# Substitutions in a minibinder against a Fusarium bulb-type lectin domain

The target was a bulb-type lectin domain-containing protein from Fusarium, possibly represented here by a single domain. Its binding site spanned strands and loops, combining aromatic side chains, exposed backbone and acidic residues.

Target sequence: MGRLDNDNWLYPGDSLTSESGSNEFRMQDDGKIAIYWEGEFVWQNTEDQRDDIKGVHLQDDGNFVLYTHDDEAVWASDTSGQGDEVYLVVQDDGNVVLYKGEDDEAEAVWATSTNQI

Starting minibinder sequence: QNDFFREFIGRILFAMYQFVQKILNAMLRFRSKKKKSGSSEEDKIFAAIYKFLQRILQILRKLLRKMRQ

In silico complex, binder last:
């Protein structure tokens, strides 16, 4: 529910929700990716809107990349080379994290750092 | 009062936020590559710096939210 597995897309209008239902990661129709806590805006990747975005892809090289319909990359997590074991999790603490590996061996390789401290 | 001033400050704050976020994410990738060496002191230093920068991000997010009101 709050997990995007490797080699999958989120398209404009799609979202992932944390297990509790409180936190949401949205691929928005305005071309941004954004985080909401109980419907309140928390974080976005950019301030600039675009109307030409195809979606965001968690690639099999581990990179999380926002593409235009012309397949131009316009934003990335810069996690290429992390491999095909990378997945995205929307957490109940409000953080959104790219992990590599499972269970006790899971390591964060990128995060929005939107967790409460 | 001045909408231009708010937008100008907001763009500066967003740039600072992106910069700190890039540092945090570089630290995560660096730690992943160096897991071979299990120095407890290096781990404590890493954790302290990482936590401090997370606090800076939290402050910047709150300021950015106020700029959008």

The 69-residue binder met this site with two helices and a loop. Each candidate was made from the running best and compared with it. All structures and changes in binding described here were computed, and none was measured.

## Arginine 29 to glutamine, glutamine 54 to serine, glutamine 58 to histidine, arginine 68 to leucine

With these substitutions swapped in, the candidate was predicted to bind much like the starting design, which was retained. In helix 1, Gln29 replaced a glancing contact with packing against target Thr79 and Val109 and a hydrogen bond to the latter's backbone. In helix 2, Ser54 lost a hydrogen bond to target Asn115, His58 made no lasting contact, and Leu68 still lay against target Phe41. Gains and losses may have cancelled.

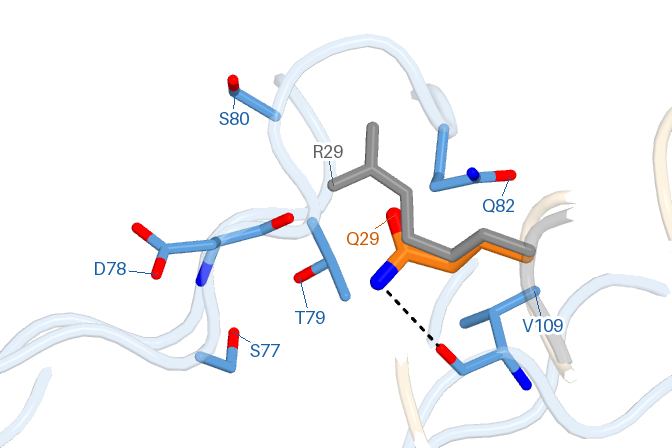
Arginine 29 to glutamine near target Thr79 and Val109, with the old side chain gray, the new one orange and target residues blue. Only one of the repeated predictions is pictured each time, with dashes for its possible hydrogen bonds; the discussion ignores those that don't recur across predictions.

## Leucine 28 to tyrosine, arginine 61 to isoleucine

Predicted engagement of the target waned sharply. Tyr28 kept leucine's contacts with the target strand from Ala108 to Trp110 and also reached Ala111. Ile61 still touched target Thr114 but lost target Val42 and the hydrogen bond to the target's Ser113 backbone. Binder Gln21 also lost a backbone hydrogen bond. Either substitution could have been responsible.

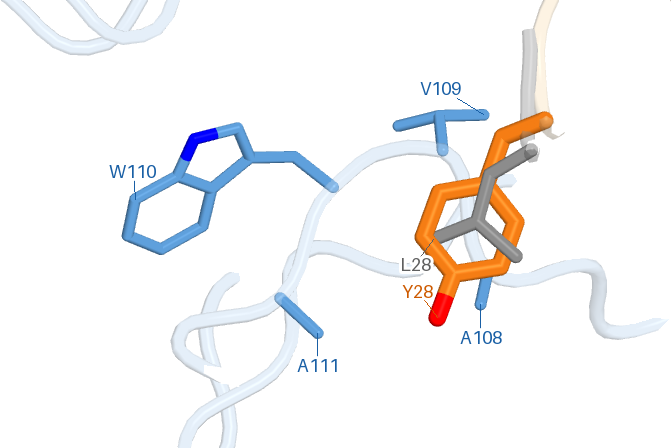
Leucine 28 to tyrosine beside target Ala108 through Ala111.

## Leucine 24 to methionine, arginine 29 to glutamine

In a word, the prediction was better, and both substitutions were carried forward. Met24, like leucine, only grazed target Ser113. Gln29 again settled against target Thr79 and Val109 and bonded to the Val109 backbone. An amide suits exposed strand backbone, making this a plausible source of the gain, although it was not separated from the methionine.

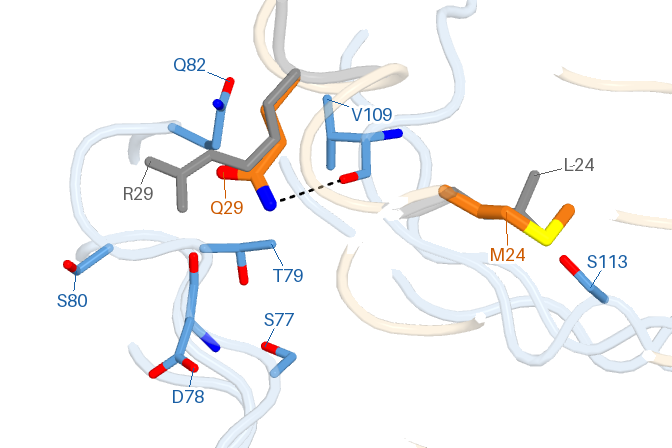
Arginine 29 to glutamine and leucine 24 to methionine, with target Thr79, Val109 and Ser113.

## Arginine 11 to valine, glutamine 54 to methionine, glutamine 58 to glutamate, arginine 65 to lysine

When these substitutions were made, the binder was expected to bind worse. Short, uncharged Val11 gave up salt bridges to target Glu47 and Asp48, and binder Arg61 left target Thr114. Glu58 remained peripheral. New packing of Met54 against target Ser113 and a salt bridge from Lys65 to target Glu40 apparently did not compensate.

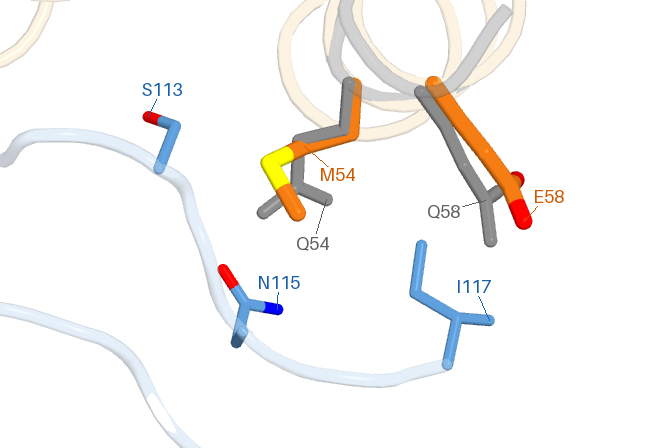
Glutamine 54 to methionine and glutamine 58 to glutamate, with target Ser113, Asn115 and Ile117.

## Phenylalanine 8 to isoleucine, alanine 26 to lysine, serine 32 to alanine, glycine 38 to methionine

Applied to the running best, this set favored predicted binding and was carried forward. Binder positions 8, 26 and 38 had no persistent target contact before or after. Ala32 rested against target Glu107 where serine had formed a hydrogen bond, and binder Arg11 lost its salt bridge to target Glu47. The contacts did not explain the improvement.

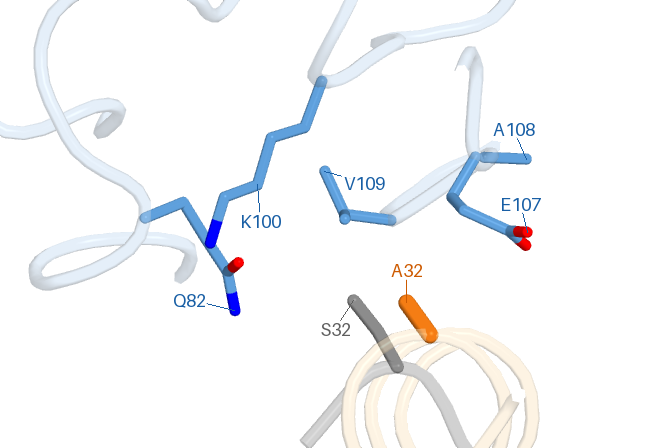
Serine 32 to alanine near target Lys100, Glu107 and Val109.

## Arginine 61 to glutamine, arginine 68 to leucine

Swapping in this pair gave a weaker predicted binder. The shorter Gln61 only brushed target Val42 and Thr114 and no longer bonded to the target's Ser113 backbone, while Leu68 preserved contact with target Phe41. Removing positive charge near an acidic surface may have mattered, but several other contacts shifted too.

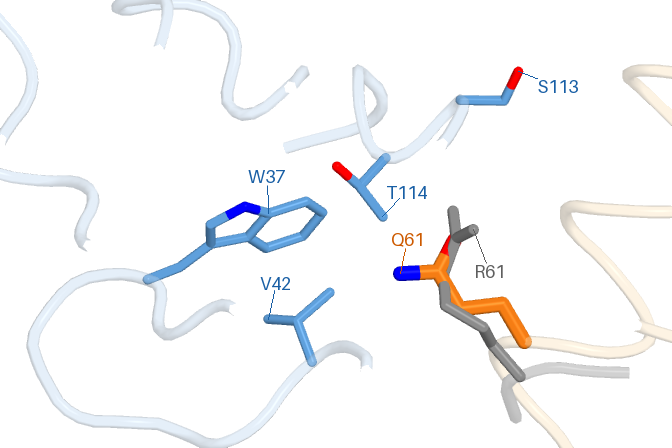
Arginine 61 to glutamine, with target Trp37, Val42, Ser113 and Thr114.

## Phenylalanine 14 to lysine, tyrosine 17 to histidine

Modelled engagement of the target waned. In helix 1, Lys14 formed a salt bridge with target Glu47 but lost the ring's packing against target Thr46, and His17 scarcely reached target Trp43, on which tyrosine had rested. The new charge pair seemingly could not replace the aromatic packing.

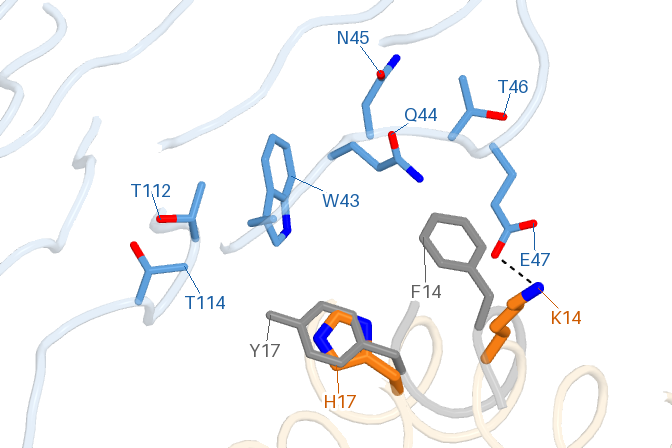
Phenylalanine 14 to lysine and tyrosine 17 to histidine, with target Trp43, Thr46 and Glu47.

## Tyrosine 17 to serine, arginine 61 to glutamine

The predicted effect was, in a word, neutral, and the running best stood. Ser17 lost contact with target Trp43, and Gln61 again gave up arginine's packing and backbone hydrogen bond. The contacts did not account for this tolerance, which cautioned against blaming earlier declines on binder position 17 or 61 alone.

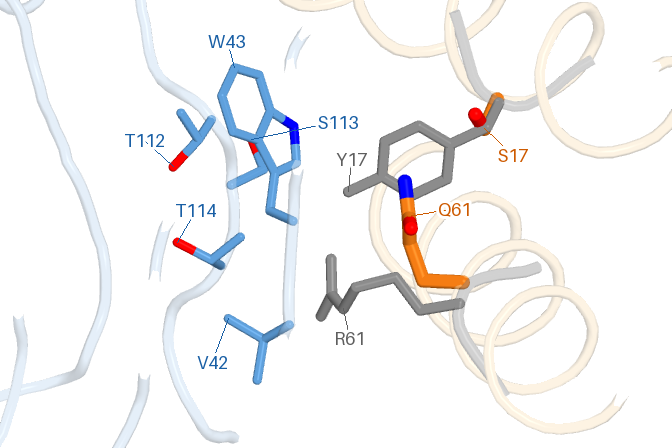
Arginine 61 to glutamine and tyrosine 17 to serine, with target Val42, Trp43 and Thr114.

## Arginine 11 to asparagine, lysine 35 to tyrosine, tyrosine 50 to histidine, arginine 65 to tyrosine

Once these substitutions were made, computed binding was worse. In the binder's loop, Tyr35 exchanged a salt bridge with target Glu107 for a hydrogen bond to target Glu105. His50 lost a hydrogen bond to target Ser113, Tyr65 gained one to target Glu40, and Asn11 stayed marginal. Reduced positive charge opposite the target's glutamates was one possible cause.

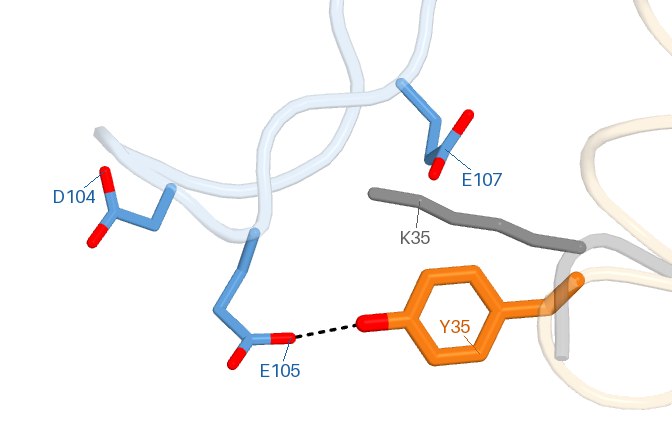
Lysine 35 to tyrosine beside target Asp104, Glu105 and Glu107.

## Glutamine 21 to isoleucine, alanine 32 to lysine

Applied to the running best, this pair strongly disfavored predicted binding. Gln21, in helix 1, had hydrogen bonded to target Trp43 and the target's Thr112 backbone, which an isoleucine side chain cannot do. Lys32 gained a salt bridge to target Glu107 but came close to the like-charged target Lys100. Both lost hydrogen bonds and repulsion may have contributed.

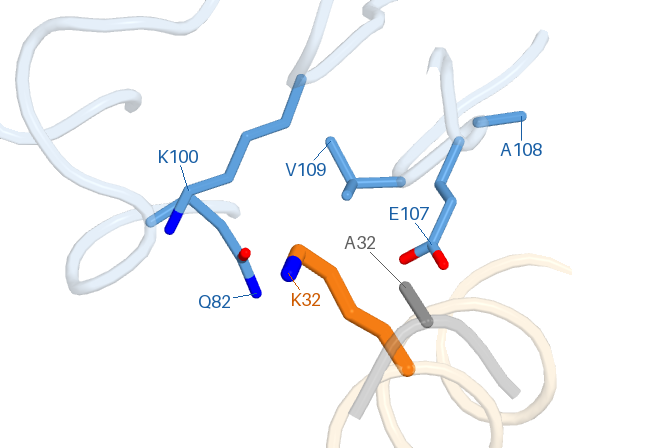
Alanine 32 to lysine among target Lys100, Glu107 and Val109.

## Asparagine 25 to aspartate, arginine 61 to lysine

With this pair swapped in, the candidate ended up a far weaker predicted binder. It could not be placed reliably on the target, so its contacts were unknown. Asn25 had lain against target Trp110 and bonded to the target's Ala111 backbone. Aspartate has a similar shape but adds a charge and lacks the amide's hydrogen bond donor, a plausible liability that could not be separated from the effect of Lys61.

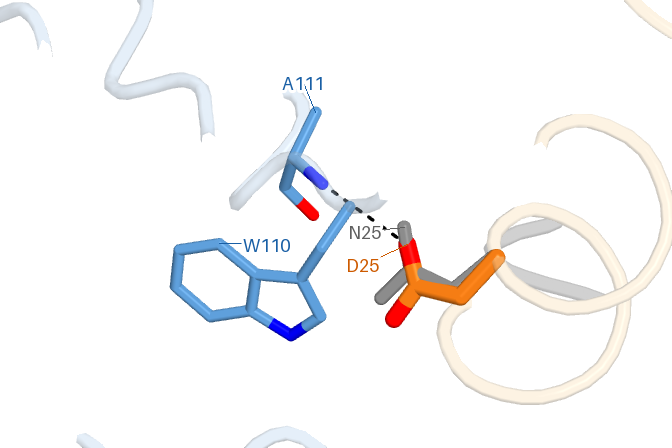
Asparagine 25 to aspartate, with target Trp110 and Ala111.

## Glutamine 18 to histidine, glutamine 54 to serine

Predicted engagement intensified, and this candidate became the running best. In helix 1, Gln18 had bonded to the backbone of target Asn45. His18 instead packed against target Trp43 and Asn45 and bonded to the target's Gln44 backbone, while binder Tyr17 gained backbone bonds to target Thr112 and Ser113. Ser54 lost the bond to target Asn115, and a few other contacts lapsed. A ring able both to pack and to hydrogen bond may have helped, although histidine was not tested alone.

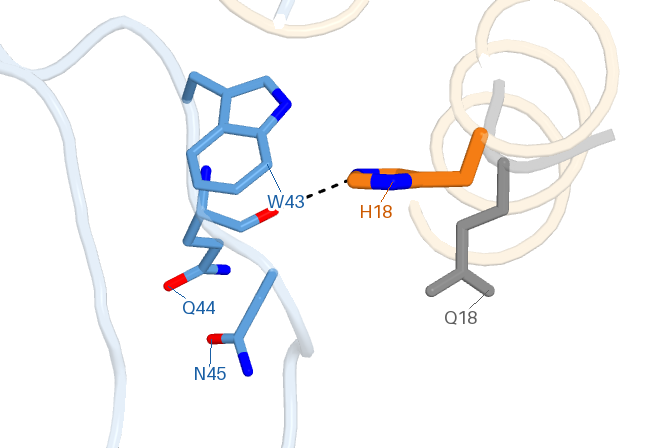
Glutamine 18 to histidine beside target Trp43, Gln44 and Asn45.

## Arginine 11 to histidine, lysine 35 to histidine

Summed up in a word, the prediction was neutral, and neither substitution was kept. His11 replaced a salt bridge to target Glu47 with a hydrogen bond, and His35 added a hydrogen bond while still lying against target Glu107. Polar partners appeared sufficient for these glutamates in this design.

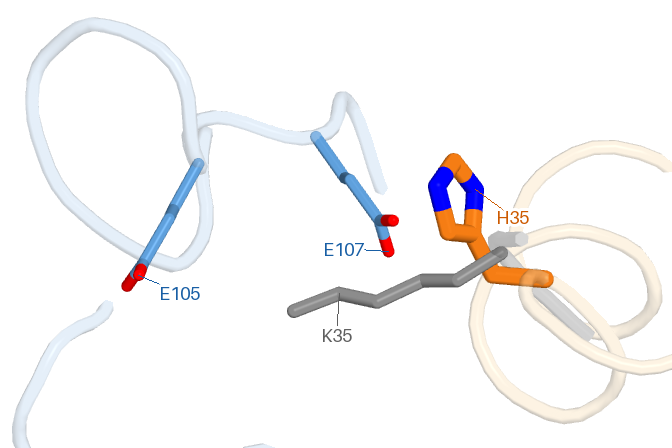
Lysine 35 to histidine near target Glu105 and Glu107.

## Phenylalanine 14 to tyrosine, leucine 57 to arginine

When this pair was introduced, the binder was expected to bind far worse. Tyr14 added backbone hydrogen bonds to target Thr46 and Glu47 but left target Gln44. In helix 2, where leucine had hardly met the target, Arg57 bonded to the target's Thr112 backbone. Binder Tyr17 and Arg61 lost backbone bonds to that same loop, suggesting that the long arginine displaced existing partners.

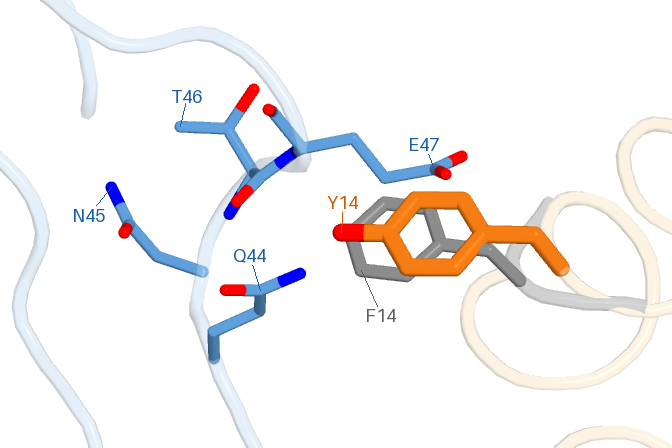
Phenylalanine 14 to tyrosine beside target Gln44 through Glu47.

## Phenylalanine 14 to glutamine, glutamine 21 to methionine, leucine 28 to glutamate, arginine 65 to lysine

Applied to the running best, this set heavily disfavored predicted binding, and no dependable bound arrangement emerged. It removed the Phe14 ring and the hydrogen bonding amide of Gln21, and put a charge where Leu28 had covered nonpolar target Ala108, Val109 and Trp110. Lys65 preserved the charge that had paired with target Glu40. Individual contributions could not be resolved.

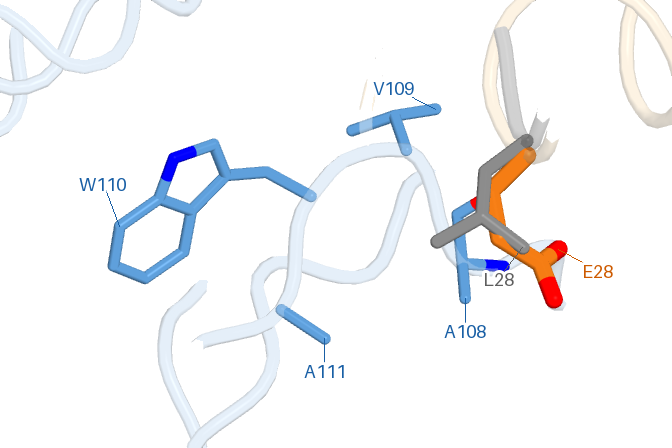
Leucine 28 to glutamate, laid onto the earlier design's pose, with target Ala108 through Ala111.

## Arginine 11 to proline, phenylalanine 14 to glutamine

Swapping in these residues left a weaker predicted binder. Pro11 lost the salt bridge to target Glu47, and Gln14 touched that glutamate but no longer target Gln44 or Thr46. Besides this loss of contact, proline may have strained helix 1.

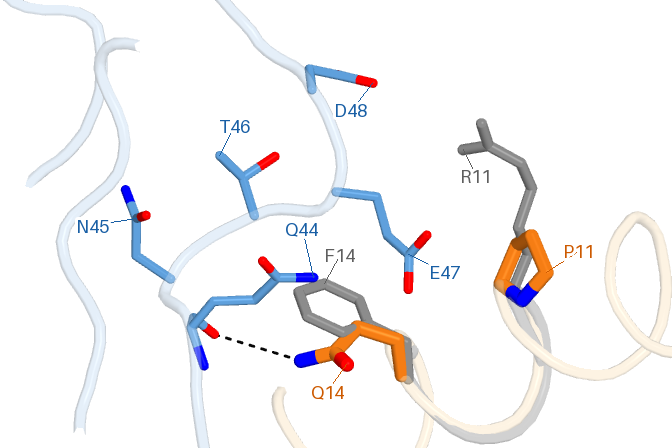
Phenylalanine 14 to glutamine and arginine 11 to proline, with target Gln44 through Asp48.

## Phenylalanine 14 to asparagine, leucine 57 to tyrosine

Computed engagement waned steeply. Asn14 traded the ring's broad packing for a hydrogen bond to target Glu47. Tyr57 bonded to target Trp43 and the target's Thr112 backbone, while binder Tyr17 lost its hold on both. As with arginine, a larger residue at binder position 57 may have competed with Tyr17, although Phe14 was replaced in both candidates.

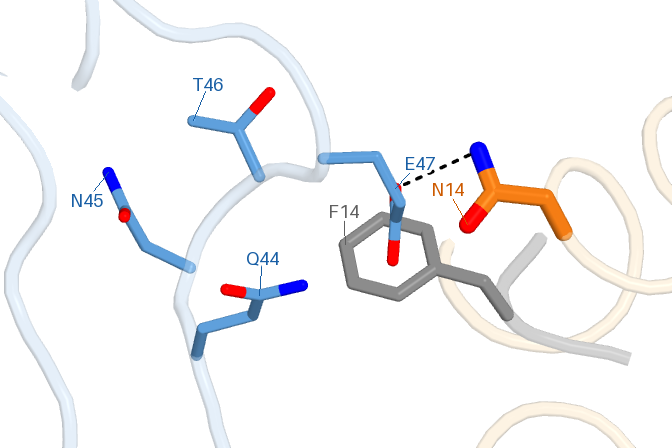
Phenylalanine 14 to asparagine beside target Gln44 through Glu47.

## The final design

The best design overall was the candidate that introduced His18 and Ser54, having inherited Met24 and Gln29, then Ile8, Lys26, Ala32 and Met38. It was predicted to bind far better than the starting design, with a confidently modelled interface.

Final sequence: QNDFFREIIGRILFAMYHFVQKIMNKMLQFRAKKKKSMSSEEDKIFAAIYKFLSRILQILRKLLRKMRQ

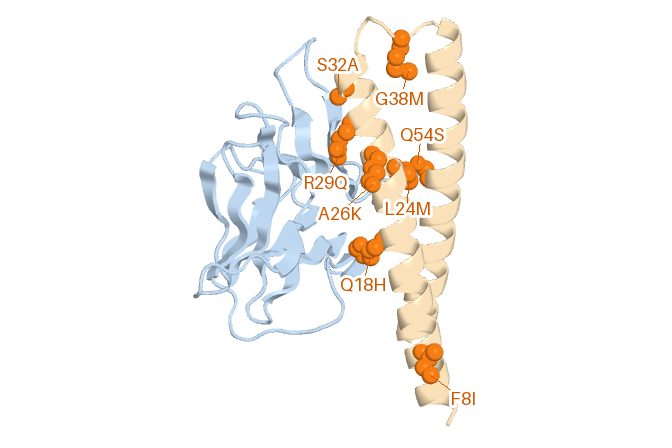
The final complex, with the target pale blue, the binder pale orange and side chains that differ from the start as orange spheres.

## What the predictions favored

The predictions favored an interface carried mainly by binder helix 1. Its polar side chains met exposed target backbone: His18 at Gln44, the amides Gln21 and Asn25 at Ala111, and Gln29 at Val109. Flanking them, binder Phe14 laid an aromatic ring against target Gln44, Thr46 and Glu47, and aliphatic Leu28 covered target Ala108 through Trp110. Every candidate that altered binder position 14, 21, 25 or 28 fared worse, although always alongside other substitutions.

At the edges, the predictions favored basic or hydrogen bonding residues at binder positions 11, 35 and 65, facing target Glu47, Glu107 and Glu40. Binder Tyr17 and Arg61 bonded to the target loop around Ser113, though an earlier design tolerated their joint replacement. The features to avoid, as inferred from combined substitutions, were nonpolar replacements for binder Gln21, acids at positions 25 and 28, lysine at position 32 beside target Lys100, loss of Phe14, and large polar side chains at position 57.